# Nanobody recognition of ribosomal protein S17

The target was ribosomal protein S17 from the fungus Pseudogymnoascus, possibly a single domain of the full protein. The binding site was a largely hydrophobic surface of β-strands and adjoining loops.

Target sequence: MSAPQSRVINAVVLTAGLMQKTVKVRIGGQKWNKHVRKYFNYPQTVLVHDPRSSLRAGDIIEISSGWRVSKSVRHVVSRIIAPFGEPIEARPSVMTEVERLEERRLKKEAKQLRRAKIGTEEKIEENA

Starting nanobody sequence: QVQLQESGGGLVQAGGSLRLSCAASGNSFRFDIMGWYRQAPGKEREFVAGIFEGFGFYADSVKGRFTISRDNAKNTVYLQMNSLKPEDTAVYYCAALILRGGVTYWGQGTQVTVSS

This is the structural model for those sequences.
Amino acid sequence: MSAPQSRVINAVVLTAGLMQKTVKVRIGGQKWNKHVRKYFNYPQTVLVHDPRSSLRAGDIIEISSGWRVSKSVRHVVSRIIAPFGEPIEARPSVMTEVERLEERRLKKEAKQLRRAKIGTEEKIEENA
Amino acid sequence: QVQLQESGGGLVQAGGSLRLSCAASGNSFRFDIMGWYRQAPGKEREFVAGIFEGFGFYADSVKGRFTISRDNAKNTVYLQMNSLKPEDTAVYYCAALILRGGVTYWGQGTQVTVSS
Repeated sequence: MSAPQSRVINAVVLTAGLMQKTVKVRIGGQKWNKHVRKYFNYPQTVLVHDPRSSLRAGDIIEISSGWRVSKSVRHVVSRIIAPFGEPIEARPSVMTEVERLEERRLKKEAKQLRRAKIGTEEKIEENA
Repeated sequence: QVQLQESGGGLVQAGGSLRLSCAASGNSFRFDIMGWYRQAPGKEREFVAGIFEGFGFYADSVKGRFTISRDNAKNTVYLQMNSLKPEDTAVYYCAALILRGGVTYWGQGTQVTVSS
């Protein structure tokens, strides 16, 4: 049995540049209202990780679920469907899943090395 | 051939208001996103406001002061600019995007000058 795949969702970038490597997007949705027997728009706003700051307000993008960066950021950009304003060629490239995984791996290794160095320095000071 | 024509720019005192219009012609289809950018002298062009399916979104610097709206029947987008500040002085460009083509269309720009 293959591993579950992240869901790919289309979204519109509402704000970019206010938070470091994070954008706010609007995803579409509809909710049935039994009282009037009609679907109503039920838009949702979510925060999306943009590791190279590739996104601009108004972009139409794909986002992937299942990429947790923090408690409130659980989506990441997978590609730009249609750029608004600045052309694709003028932007940092969207980080691929392979690149994101490698970045995460390298950060974990660097953190482990720093913790090992701190532990060693504390042990030396205690024995001095 | 798609053309975007801005109008409504001009000189206004700080605290004043202006309403920009951008009429699209040369197309029989609707844009997925319409919006506004601006460029002050010596600065990079920056996003001001956009509208998608009736939902407006704004740069933080103009939120609460500017309102974007669209008249689909006239293929026109509007930018109501209230409480104008000298920092809003710029050439304002209309922009429109068709999802299918992945291309942003630009107007020629209209000058907005806010005197102190």

All structures and binding outcomes described here are computational predictions, and none was measured by experiment. Residues are numbered sequentially along each chain, without an antibody numbering scheme.

In the starting model, nanobody residues I33, Y37, F47, A95, L97 and T104 surrounded target F84, and Y37 and T104 hydrogen-bonded to the backbone of its loop. In CDR2, F52, F55 and F57 covered a patch that included target V12 and L14. Each candidate carried replacements in the nanobody and was compared with the reference, the best design up to that point.

## The strand surface at target V12, L14 and I60

F52Y, in CDR2, was favored by the calculation. Tyrosine packed on target V12 as phenylalanine had, while nanobody L97 lost contact with target I60, and T104 its packing on target F84. These contacts did not explain the gain, although a ring with a polar tip may suit a partly exposed position. This candidate became the reference.

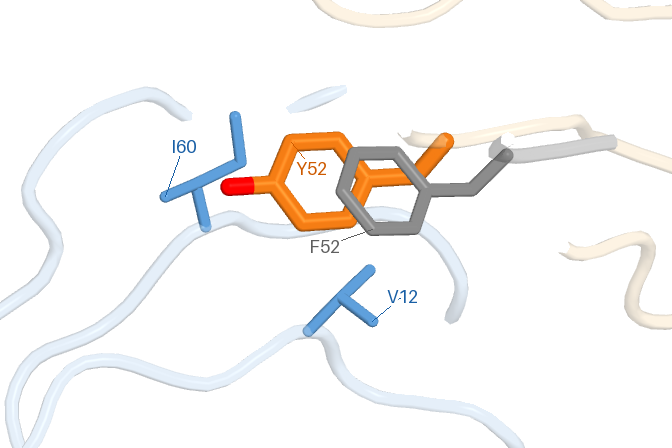
F52Y near target V12 and I60, with the old side chain in gray, the new one in orange and target residues in blue. In every panel, a dashed line is a polar contact in that particular model; some don't hold up in repeat predictions, and the text doesn't count them.

L99R, in CDR3, was predicted to stabilize the complex. Leucine had touched only target I60, whereas arginine also reached target I81, and the lost L97 and T104 contacts returned. Arginine's long aliphatic stem can probably lie across hydrophobic residues while its charge stays solvated. The replacement was carried forward.

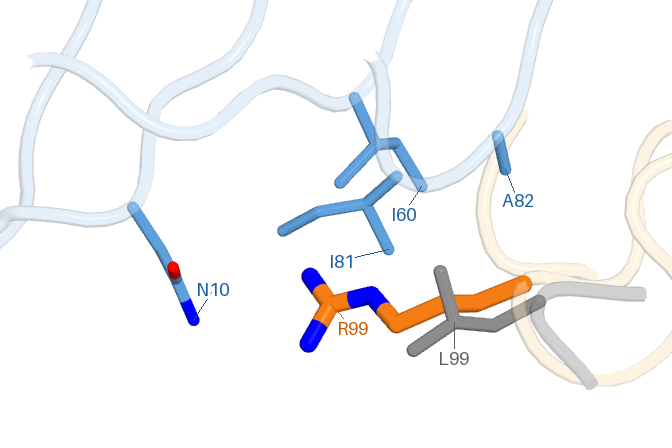
L99R with target N10, I60, I81 and A82.

The calculation strongly disfavored G35Q+F55W+R99I+G102S, which yielded no reliable binding pose. Both glycines had lain at the margin of contact with the target's A82–F84 segment, so larger residues may have crowded it. Isoleucine also lacked the reach of R99, but no single replacement could be blamed.

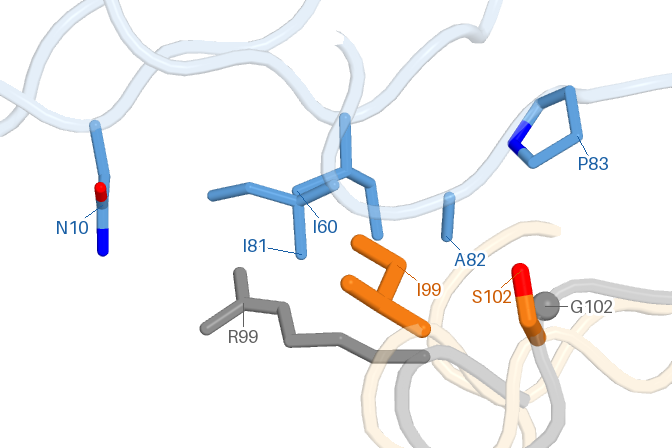
R99I and G102S, overlaid on the reference pose, with target N10, I60, I81, A82 and P83.

F55Y left predicted stability essentially unchanged. Either ring packed against target L14 and R26, and the hydroxyl brought no evident benefit. The reference kept F55.

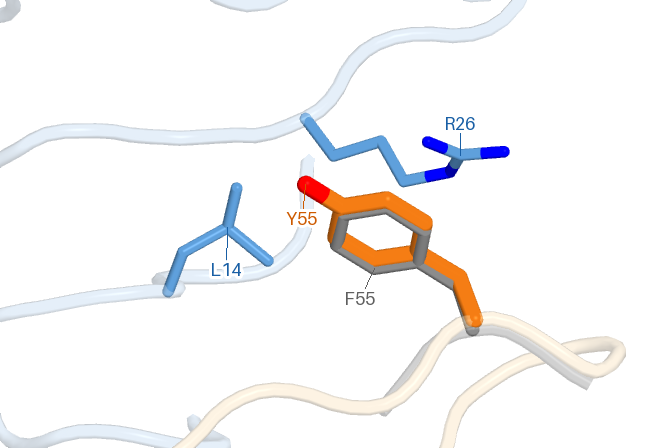
F55Y beside target L14 and R26.

## The target's F84 loop and its neighbors

G35L+F57M+G102W+T104M was predicted to destabilize the complex severely. In the reference, nanobody F57 had covered target L14, A57 and G58, and T104 had hydrogen-bonded to the backbone of target P83 and G85. The candidate docked elsewhere, with M57 on target L113 and K117, W102 on K111 and R114, and M104 on K107. Added bulk near the F84 loop may have prevented the original fit, and the candidate was dropped.

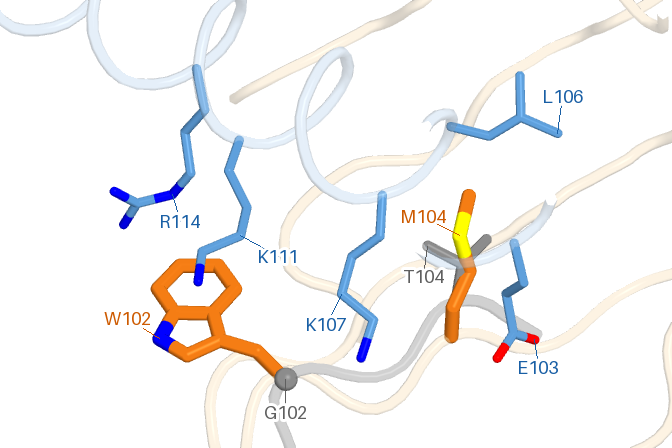
T104M and G102W, with the old binder overlaid on the new pose, near target E103, L106, K107, K111 and R114.

I33Q+Y52V+R99W+G102L was also heavily disfavored by the calculation, and its placement was uncertain. I33, in CDR1, had packed on target V12, I60 and F84, a nonpolar setting that probably suited an amide poorly. The simultaneous loss of the Y52 ring and added bulk in CDR3 left the cause unresolved.

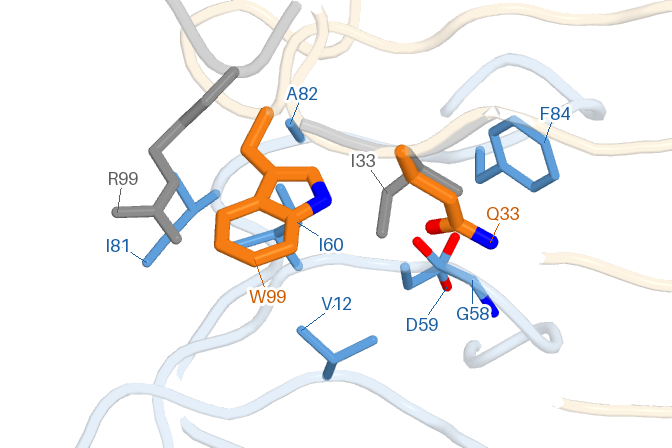
I33Q and R99W, overlaid on the reference pose, with target V12, G58, D59, I60, I81, A82 and F84.

For I33K+A96V+L97M+R99G, the prediction was a large destabilization, again without a credible pose. Lysine introduced a charge where I33 had met hydrophobic residues, and glycine removed the side chain that had covered target I60 and I81. Methionine may also have fitted less well than L97 against target I60 and A82–F84. These effects could not be separated.

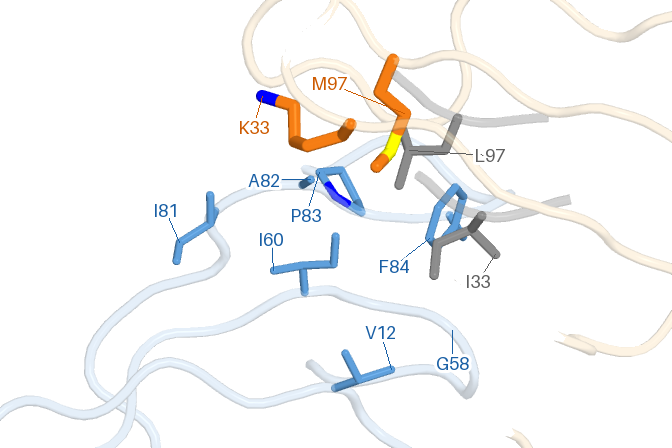
L97M and I33K with target V12, G58, I60, I81, A82, P83 and F84.

I33V+F55Y+G101Y+G102R was favored by the calculation. Where G102 had only grazed the target, arginine hydrogen-bonded to the backbone of target I80 and I81 and packed on A82, which nanobody R99 now touched too. V33 kept target I60 and F84 but gave up V12, and nanobody Y37 lost its hydrogen bond to the F84 backbone. Y55 retained the earlier ring's contacts, while Y101, like the glycine before it, made no lasting ones.

Arginine is a good donor to backbone carbonyls, so R102 was a plausible source of the gain, although it was never tested alone. All four replacements entered the reference.

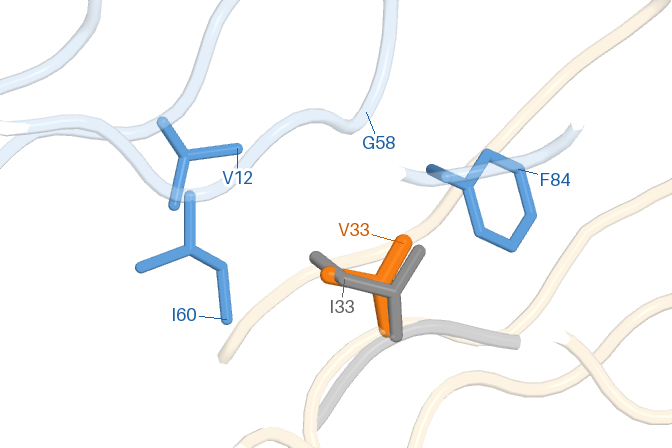
I33V with target V12, G58, I60 and F84.

Y55N+F57I+A95K+R102L was predicted to destabilize the complex greatly, and no dependable pose emerged. The candidate lacked both rings that had lain on target L14, and leucine could not supply the side-chain hydrogen bonds of R102. Lysine also put a long, charged residue where A95 had packed on target F84. Any of these could have contributed.

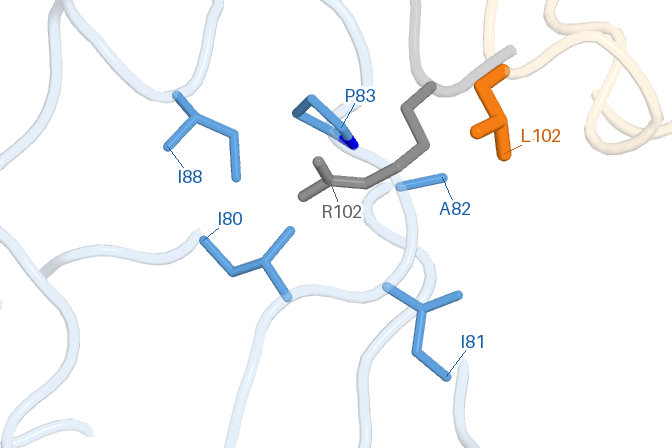
R102L, overlaid on the reference pose, with target I80, I81, A82, P83 and I88.

## The CDR2 face and the CDR3 contacts beside it

Y52P alone was strongly disfavored by the calculation, which could no longer place the nanobody with confidence. Proline removed the ring that had rested on target V12. It also restricts the backbone and lacks an amide hydrogen, so it may have distorted CDR2 and displaced the neighboring aromatic residues.

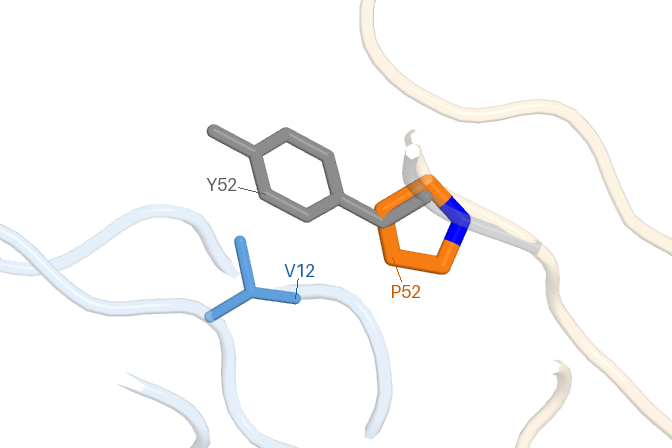
Y52P, overlaid on the reference pose, beside target V12.

A large destabilization was predicted for L97V+R99I+R102Y+T104N, which had no well-defined pose. Every replacement altered a CDR3 residue that had contacted the target's I80–G85 stretch. Shorter side chains at 97 and 99 probably reduced packing, while the replacements at 102 and 104 may have disturbed hydrogen bonding to the target backbone. Their individual costs remained unknown.

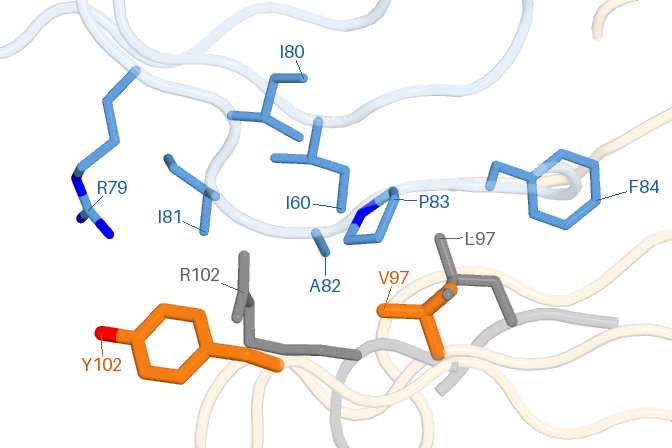
L97V and R102Y with target I60, R79, I80, I81, A82, P83 and F84.

The reversion Y55F was about neutral in the calculation. Packing on target L14 and R26 persisted, which agreed with the earlier exchange and suggested that the hydroxyl had added little to the four-replacement gain. Y55 stayed in the reference.

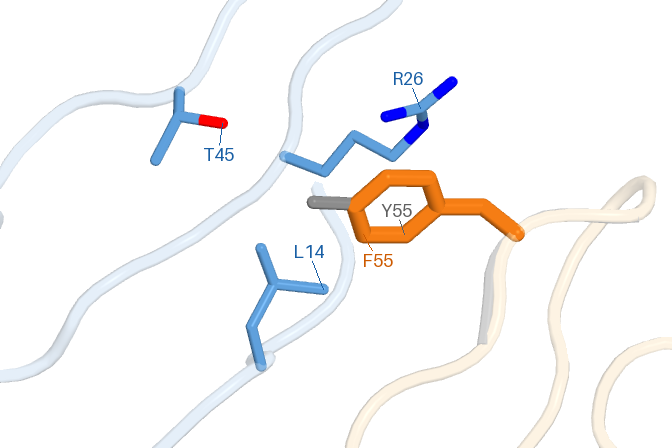
Y55F with target L14, R26 and T45.

F57M was predicted to destabilize the complex. Methionine still touched target L14 and G58 but lost target A57, and the return of the hydrogen bond from nanobody Y37 to the target F84 backbone did not compensate. A broad, rigid ring probably covered this patch better than a flexible chain, and F57 was retained.

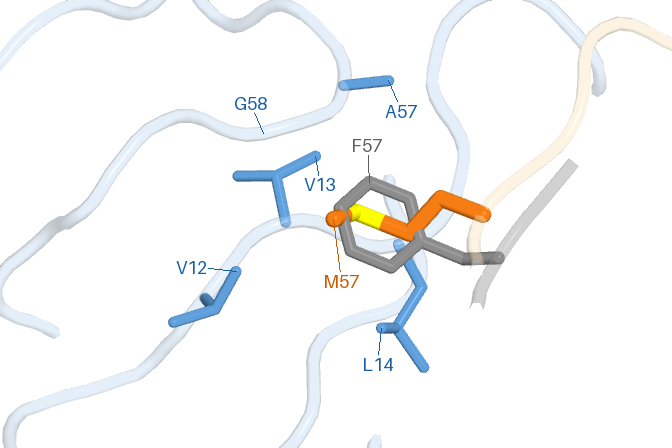
F57M with target V12, V13, L14, A57 and G58.

The calculation weighed heavily against Y55N+F57D+A95L+L97Y and found no convincing pose. Polar residues replaced both rings on target L14, with aspartate bringing a charge to a nonpolar patch. Meanwhile, enlarging nanobody A95 and L97 may have left too little room for target F84. Neither explanation was isolated.

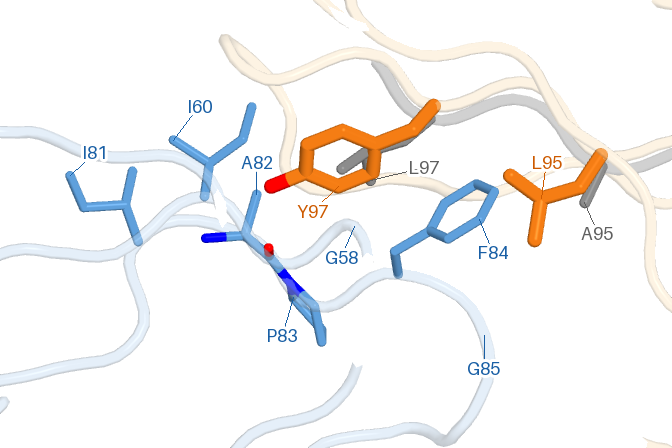
L97Y and A95L, overlaid on the reference pose, with target G58, I60, I81, A82, P83, F84 and G85.

Y52H made no appreciable difference to predicted stability. Histidine packed on target V12 as tyrosine had, consistent with a position that accepts a flat ring bearing a polar group. The reference was unchanged.

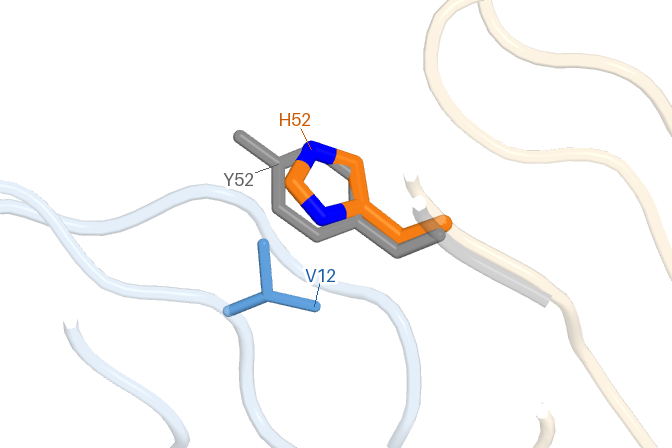
Y52H beside target V12.

G35A+Y55F+A95Y+R99K was strongly disfavored by the calculation and gave no trustworthy pose. Y55F had been neutral alone, which pointed toward the other replacements. Tyrosine at 95, perhaps with alanine at 35, may have crowded target F84, although lysine could also have failed to reproduce the packing of R99 on target I60, I81 and A82.

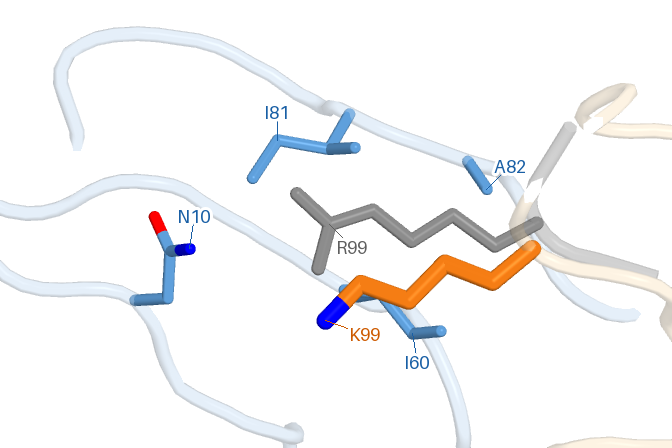
R99K, overlaid on the reference pose, with target N10, I60, I81 and A82.

## The interface as a whole

The best design carried I33V+F52Y+F55Y+L99R+G101Y+G102R. It was strongly favored over the starting nanobody by the calculation, and its interface was modeled with confidence.

Final nanobody sequence: QVQLQESGGGLVQAGGSLRLSCAASGNSFRFDVMGWYRQAPGKEREFVAGIYEGYGFYADSVKGRFTISRDNAKNTVYLQMNSLKPEDTAVYYCAALIRRYRVTYWGQGTQVTVSS

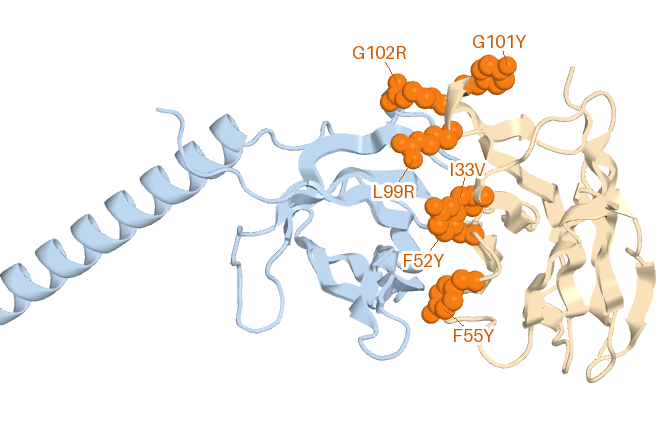
The final complex, with the target in pale blue, the nanobody in pale orange and side chains that differ from the start as orange spheres.

The predictions favored a binder that enclosed target F84 with nonpolar surfaces, supplied by V33, Y37, F47, A95 and L97, and hydrogen-bonded to the loop backbone through T104. Across target V12, L14 and A57, they favored aromatic CDR2 residues: tyrosine or histidine at 52, phenylalanine or tyrosine at 55, and phenylalanine at 57. Along target I60 and I80–A82, the preferred design used long arginine side chains, with R99 providing packing and R102 backbone hydrogen bonds, though the latter was supported only in combination.

The clearest replacements to avoid were proline at nanobody position 52 and, less severely, methionine at 57. Polar or charged residues at 33, larger residues at 35 or 95, and loss of either CDR3 arginine appeared only in disfavored combinations, so the predictions argued against them more tentatively.